# Designing a minibinder against LgrE

The target is linear gramicidin dehydrogenase LgrE from Pseudomonas fluorescens.

Target sequence: MVTRDGLIDYLLAHYARWCVPPFALFGHSLGGRIAFEFQWVLEQTRGLKAVRLFVSGCLEPERFAEAMRIRERDLSDSTLLRVLAGLGGTPPELMANPALMDAALPMIRADFQLAINLSKSAVTPVSVPIDLLLGSQDKVTSLFEDYPGWTRHTSRGCQVSVIEGDHFFIRSQAISVARLVGQKLQEFALNEG

Starting binder sequence: MSELIYDPAEKGDKDASSPAVFVIAVRVEGIIFIIPVPFAKSEYEDGKKFVKTLIKVIDEMNK

Co-folded model of the target and the binder:
């Protein structure tokens, strides 16, 4: 399923029942854009608000849309391979095995098509705090552009944390990310208690 | 107390008619933590590993 409406219908049908306050959302990269969209839909259709929306390694919605306009022009195998190589996070065994790469490319293309389709939706701010996590060496995101950009997409404020690593810091710094998330959730529990 | 609430792989939900995205729901500190996971197999496994790490770290922080 690569359409926005299909994704949203699926998330609501299968996962909205778990969005019982208090709840939080977390997404990394494309998952961050999905989590933002899902929070927006939850509050517009169900009146449900996450206590925190964690967005990790993701362009703010306007820069996301610009990047996807460029990507939409060419989803060929050779272009996707160049993009993946530039990101630096593709497992070496996948890059070294043409059969595995050939099997993976259709799914990777589908993810980009979903990103393109999400990027075409009108974007209005969510009403929940955003915790933005950015990689210090991530070539996709920019602290100076994406922190202000994400701040414009919430009415409840945006906090940023910079994590050591490239675009795949969620993999290389998983413990640090988990500790940060845990601390933010503990802060919420103490303040509400 | 942290616990995994829903994992489509553990409930037998598979790729046949599912959309490109799985969502993993986890209860952490009385909060239900939901991670949207893109359909690519490598990203699904990264999401599962992160959730397991989150549960472990939160449990250690509560000692």
């Amino acid at each position: 399923m690569v359409t926005r409406d299909g994704l949203i219908d699926y998330l609501l049908a299968h996962y909205a029942r778990w969005c019982v306050p208090p709840f939080a959302l977390f997404g990394h990269s494309l998952g961050g854009r999905i989590a933002f969209e899902f929070q927006w839909v939850l509050e517009q259709t169900r009146g449900l608000k996450a206590v925190r929306l964690f967005v990790s390694g993701c362009l703010e919605p306007e820069r996301f849309a610009e990047a996807m306009r460029i990507r939409e022009r060419d989803l060929s195998d050779s272009t996707l391979l160049r993009v993946l190589a530039g990101l630096g996070g593709t497992p070496p065994e996948l890059m070294a095995n043409p059969a595995l790469m050939d099997a993976a490319l259709p799914m990777i293309r589908a993810d980009f098509q979903l990103a393109i389709n999400l990027s075409k939706s009108a974007v209005t701010p969510v009403s929940v705090p955003i915790d933005l996590l950015l990689g210090s060496q991530d070539k996709v995101t920019s602290l100076f552009e994406d922190y202000p950009g994400w701040t414009r997409h919430t009415s409840r404020g945006c906090q940023v944390s910079v994590i050591e690593g490239d675009h795949f810091f969620i993999r290389s710094q998983a413990i640090s990310v988990a500790r940060l998330v845990g601390q933010k959730l503990q802060e919420f529990a103490l303040n509400e208690g | 107390m942290s616990e995994l609430i829903y994992d489509p792989a553990e409930k037998g939900d598979k790729d046949a008619s599912s959309p490109a995205v799985f969502v993993i729901a986890v209860r952490v500190e009385g909060i239900i933590f939901i991670i949207p996971v893109p359909f690519a197999k490598s990203e699904y496994e990264d999401g599962k590993k992160f959730v397991k790490t989150l549960i472990k770290v939160i449990d250690e922080m509560n000692k």

All structures and outcomes here are computed predictions, not measurements.

## The third strand and nearby loops

Q: Binder loop residue Glu29 grazes target Gln186, and Ile31, on the binder's third strand, rests against target Pro22, Phe23 and Phe188. If Glu29 to Leu and Ile31 to Val are made together, does predicted binding suffer?

A: No, it is expected to hold steady, so the starting design remains the running best. Both new side chains reach target Leu185, and Val31 adds target Ala24 to the old partners. These extra contacts bring no clear benefit.

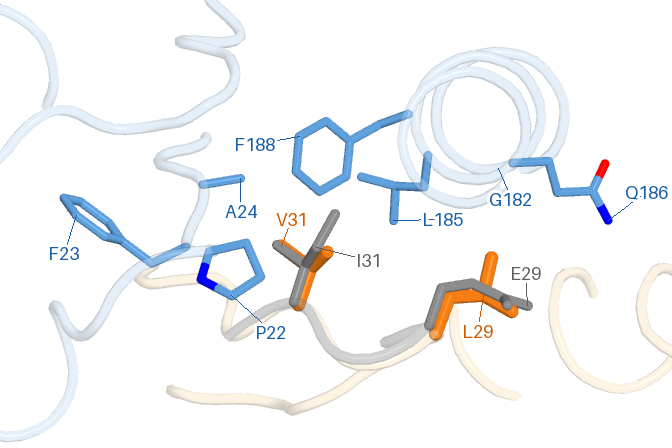
Ile31 to Val and Glu29 to Leu near target Pro22, Phe23, Leu185 and Phe188, with old side chains gray, new ones orange and target residues blue. In every panel, a dashed line is a polar contact in that particular model; the text counts only contacts that most of the models share.

Q: On the same strand, binder Ile34 touches target Trp18 and Leu25 and forms backbone hydrogen bonds with target Ala24 and Phe26. Binder Pro36 meets target Ile34 and Ala35. Is predicted binding gained or reduced with Ile34 to Leu and Pro36 to Ile?

A: Gained, and both substitutions carry forward. Binder Leu34 keeps the same partners, while Ile36 adds target Phe38 and a backbone hydrogen bond to target Phe26. Binder Val21 also reaches target Leu11. Proline has no amide hydrogen to donate, so replacing it plausibly extends the strand pairing, though neither substitution is tested alone.

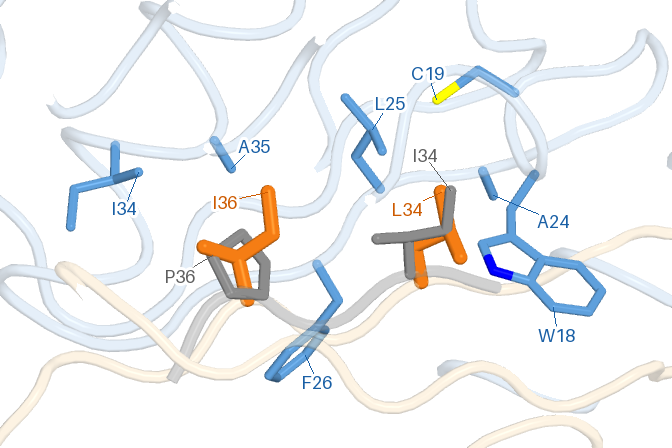
Binder Ile34 to Leu and Pro36 to Ile beside target Trp18, Ala24, Phe26 and Ala35.

Q: Binder loop residue Pro19 touches target Tyr10, and strand residue Phe33 lies among target Phe26, Phe54, Val181 and Leu185. What is the expected binding outcome of Pro19 to Val with Phe33 to Leu?

A: Likely comparable to the running best, so neither is kept. Val19 still meets target Tyr10, and Leu33 settles against target Ala24, Leu25 and Leu185. Contacts with target Leu11 and Phe38 are lost elsewhere. Leucine's alternative hydrophobic packing may compensate for the missing ring.

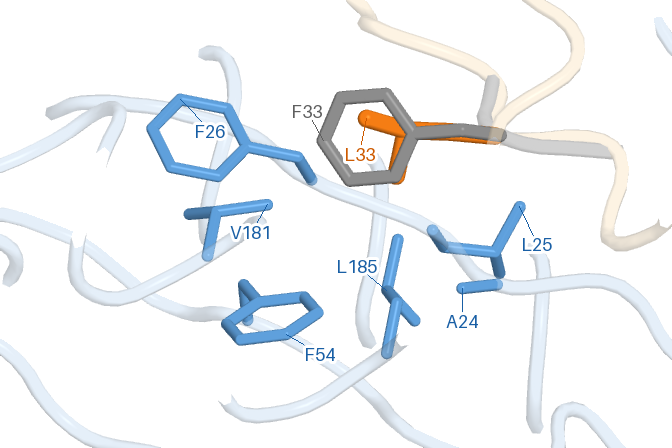
Phe33 to Leu among target Ala24, Phe26, Phe54 and Leu185.

Q: Binder strand residue Ile32 touches target Trp18 and Phe23, and its backbone pairs with target Pro22 and Ala24. If Ile32 to Glu is made, does predicted binding suffer?

A: Yes, it suffers, and Ile32 stays. Glu32 retains the backbone bonds and target Phe23 but loses Trp18, while binder Ile36 leaves target Phe38. A carboxylate is probably a poor match for this aromatic surface.

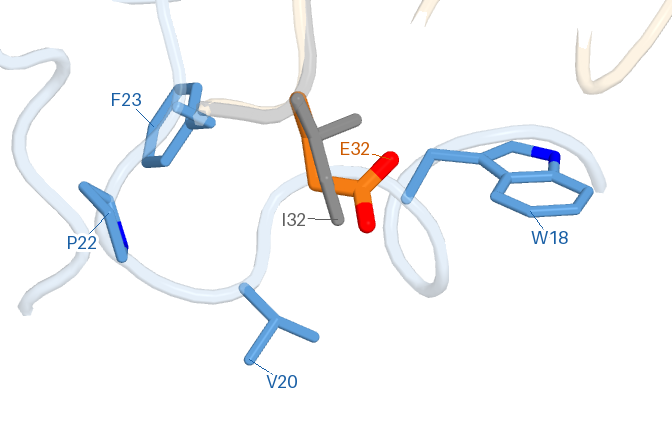
Ile32 to Glu beside target Trp18, Pro22 and Phe23.

## The helix and the strands

Q: On the binder's helix, Phe50 nestles against target Phe26, Ile170, Val177 and Ala178, and Met61 against target Gly182, Gln183 and Gln186. Is predicted binding gained or reduced with Phe50 to Arg and Met61 to Leu?

A: Greatly reduced, and both are discarded. Of those target partners, Arg50 keeps only Ile170 and Leu61 only Gly182, and other contacts shift. A charge in a hydrophobic pocket is a likely cause, although Leu61 may contribute.

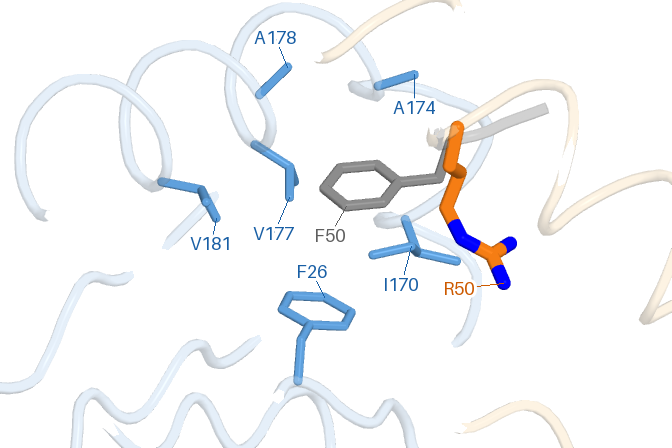
Phe50 to Arg near target Phe26, Ile170, Val177 and Ala178.

Q: Binder helix residue Leu54 contacts target Ala178 and Val181, while Glu60, further along, has no lasting target partner. What is the expected binding outcome of Leu54 to His with Glu60 to Asp?

A: Likely severely impaired, so the running best stands. His54 touches target Val177, Ala178 and Val181, but binder Phe50 loses target Ala178, and contacts with target Leu11 and Phe38 disappear. Asp60 also has no lasting partner, so the likelier culprit is histidine's polar ring on a nonpolar surface.

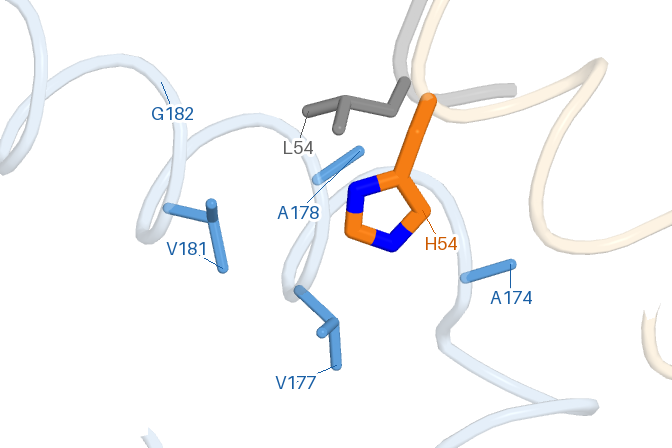
Leu54 to His facing target Val177, Ala178 and Val181.

Q: Ile5, on the binder's first strand, touches target Trp18, and binder Phe33 meets target Phe26, Phe54, Val181 and Leu185. If Ile5 to Leu and Phe33 to Leu are made, does predicted binding suffer?

A: No, it holds roughly steady, and neither is adopted. Leu5 keeps target Trp18, which binder Ala25 now also touches, and Leu33 meets target Ala24 and Leu185. Again, position 33 seems not to require an aromatic ring.

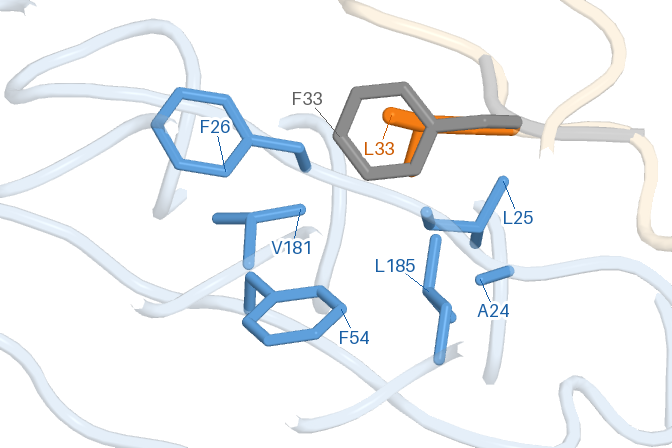
Phe33 to Leu with target Ala24, Phe54, Val181 and Leu185.

Q: Binder Phe39, late in the third strand, leans on target Met107. Is predicted binding gained or reduced with Phe39 to Lys?

A: Neither; it is essentially unchanged, and Phe39 stays. Lys39 only brushes target Met107 and Asp111, suggesting that the ring's packing contributes little here.

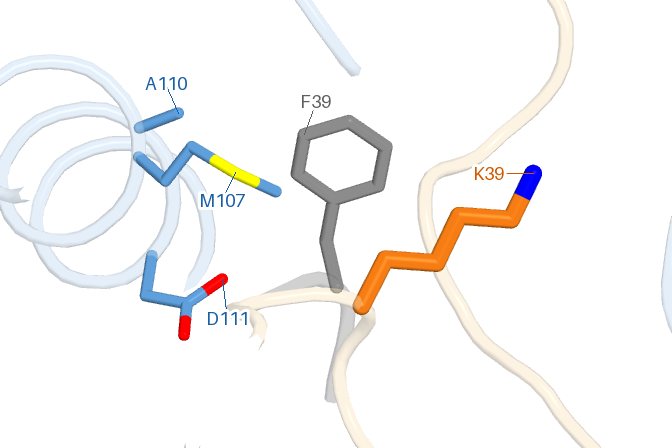
Phe39 to Lys near target Met107, Ala110 and Asp111.

Q: In the binder's helix, Lys41 skims target Met107, and Phe50 contacts target Phe26, Ile170, Val177 and Ala178. What is the expected binding outcome of Lys41 to Met with Phe50 to Pro?

A: Likely far weaker than the running best, so both are dropped. Met41 grazes target Asp111, Pro50 reaches only target Ile170 and Arg171, and neighbouring helix contacts rearrange. Proline probably both vacates the pocket and distorts the helix, though its effect is not isolated.

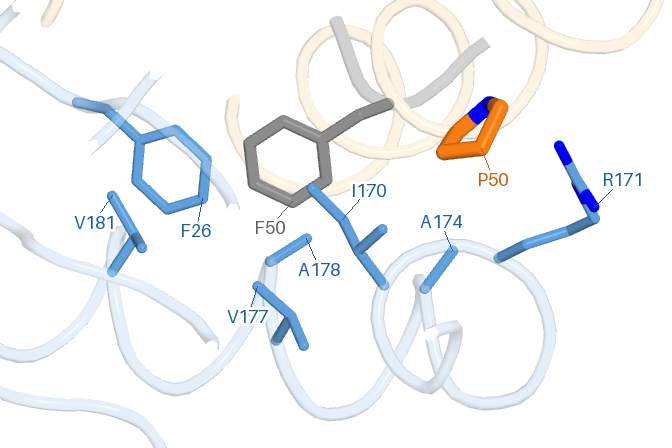
Phe50 to Pro near target Phe26, Ile170, Arg171 and Val177.

Q: Binder Phe50 bridges target strand residue Phe26 and helical residues Ile170, Val177 and Ala178. If Phe50 to Tyr is made alone, does predicted binding suffer?

A: Yes, it suffers, and Phe50 remains. Tyr50 holds the helical partners but loses target Phe26. The pocket seems to have too little room or polarity for even an added hydroxyl.

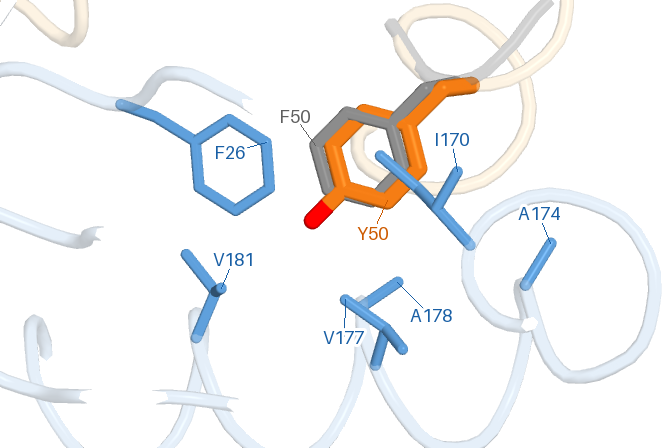
Phe50 to Tyr among target Phe26, Ile170, Val177 and Ala178.

## The loop before the second strand

Q: Binder loop residue Val21 sits against target Leu7, Tyr10 and Leu11. Is predicted binding gained or reduced with Val21 to Pro?

A: Gained, and this variant becomes the running best. Pro21 has the same partners, but binder Pro19 moves from target Tyr10 to Met107, and binder Phe39 picks up target Met1 and Val2. Proline restricts the backbone, so it may hold the loop in a better-fitting shape.

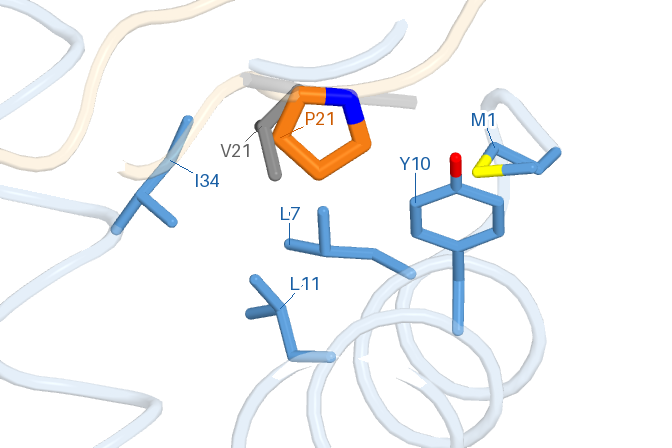
Val21 to Pro beside target Leu7, Tyr10 and Leu11.

Q: Binder Pro19 now rests on target Met107 and Ala110, and binder Ile32 on target Trp18 and Phe23. What is the expected binding outcome of Pro19 to Lys with Ile32 to Glu?

A: Likely impaired relative to the running best, so neither is kept. Glu32 again loses target Trp18, Lys19 scarcely reaches target Met1 and Met107, and binder Pro21 leaves target Tyr10 and Leu11. Both substitutions trade nonpolar packing for charge, and either could be costly.

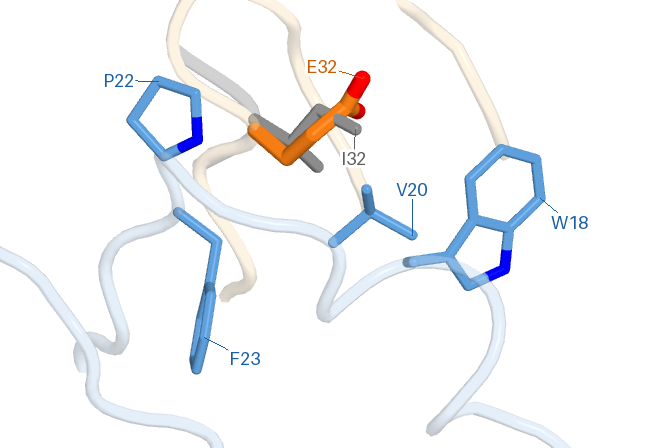
Ile32 to Glu near target Trp18, Val20 and Phe23.

Q: If Pro19 to Lys is made alone, replacing the binder's ring against target Met107 and Ala110, does predicted binding suffer?

A: Yes, it suffers, and Pro19 stays. Lys19 makes only glancing contact with target Met1, while binder Pro21 exchanges target Tyr10 and Leu11 for target Ile34. A flexible, charged residue probably unseats the loop.

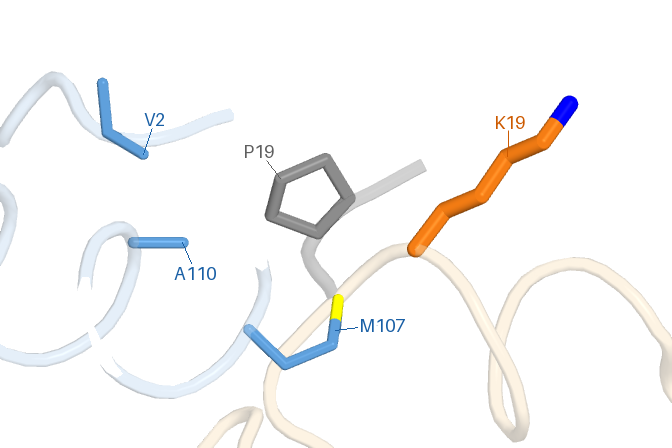
Pro19 to Lys near target Val2, Met107 and Ala110.

## Across the sheet and helix

Q: Binder strand residue Ile36 pairs with the backbone of target Phe26 and touches target Ile34, Ala35 and Phe38. Binder Phe50 occupies the pocket of target Phe26, Ile170, Val177 and Ala178. Is predicted binding gained or reduced with Ile36 to Leu and Phe50 to His?

A: Sharply reduced, and the running best stands. Leu36 preserves the old contacts and adds target Leu25, whereas His50 is left just brushing target Ile170. As with the other variants at position 50, lost pocket packing is the likelier cause.

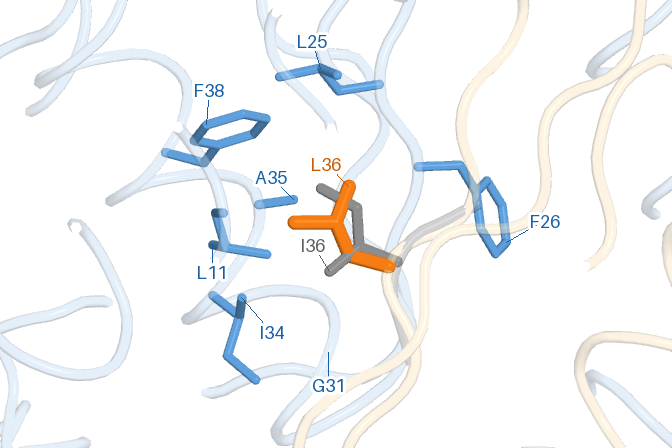
Ile36 to Leu among target Leu25, Phe26, Ile34 and Phe38.

Q: Binder strand residue Phe39 now touches target Met1, Val2, Met107, Ala110, Asp111 and Leu114, with a backbone hydrogen bond to Asp111. Binder helix residue Ile58 meets target Gly182. What is the expected binding outcome of Phe39 to Glu with Ile58 to Val?

A: Likely comparable to the running best, and neither carries forward. Glu39 keeps target Met107 and the backbone bond, and hydrogen-bonds to the backbone of target Met1, but brings like charge near target Asp111. Val58 hardly reaches target Gly182, and the binder's loop sheds some packing. The contacts do not readily explain why so little changes.

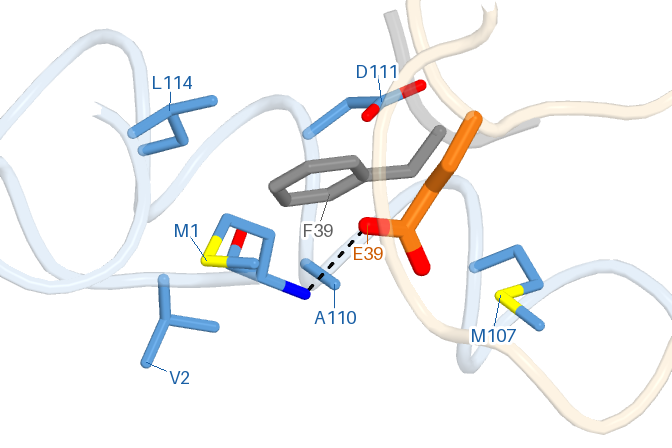
Phe39 to Glu near target Met1, Met107, Asp111 and Leu114.

Q: Ala25, on the binder's second strand, just reaches target Trp18, and Ile35, on the third, lies against target Phe26. If Ala25 to Leu and Ile35 to Val are made, does predicted binding suffer?

A: No, it is expected to improve, and both are kept. Binder Leu25 covers target Tyr15 and Trp18, while Val35 retains target Phe26. Binder Tyr6 and Leu34 give up target Trp18, but binder Phe33, Leu34 and Phe50 gain target Ala24, Phe23 and Val181, respectively. Leucine may fill a gap while valine lets neighbours settle closer, but their effects cannot be separated.

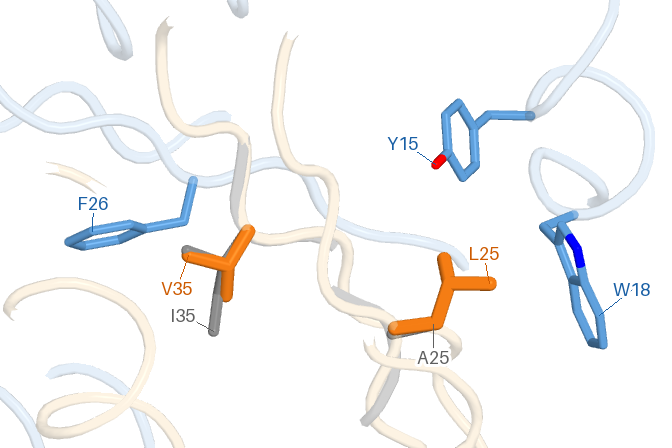
Ala25 to Leu and Ile35 to Val beside target Tyr15, Trp18 and Phe26.

## The whole interface

The overall best design carries Val21 to Pro, Ala25 to Leu, Ile34 to Leu, Ile35 to Val and Pro36 to Ile. It is predicted to bind far better than the start, with a confidently modelled interface.

Final binder sequence: MSELIYDPAEKGDKDASSPAPFVILVRVEGIIFLVIVPFAKSEYEDGKKFVKTLIKVIDEMNK

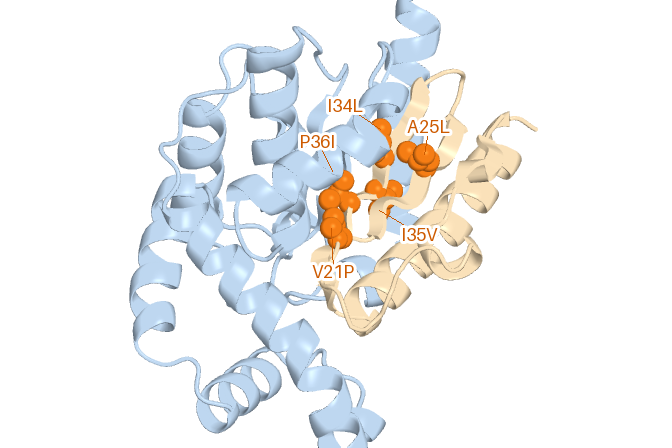
The final complex, with the target pale blue, the binder pale orange and side chains that differ from the start as orange spheres.

The predictions favor a hydrophobic binder strand whose positions 32, 34 and 36 pair with the backbone of target Pro22, Ala24 and Phe26, with a hydrogen-bond-donating backbone at 36. On the binder's helix, they favor phenylalanine at 50 and a nonpolar residue such as leucine at 54. Prolines at binder positions 19 and 21 suit the loop, and leucine at 25, facing target Tyr15 and Trp18, is favored together with valine at 35.

Binder positions 33 and 39 appear more forgiving. The predictions argue against lysine at 19, glutamate at 32 and probably histidine at 54. Above all, they favor keeping binder Phe50, since every variant replacing it fares worse, even with tyrosine.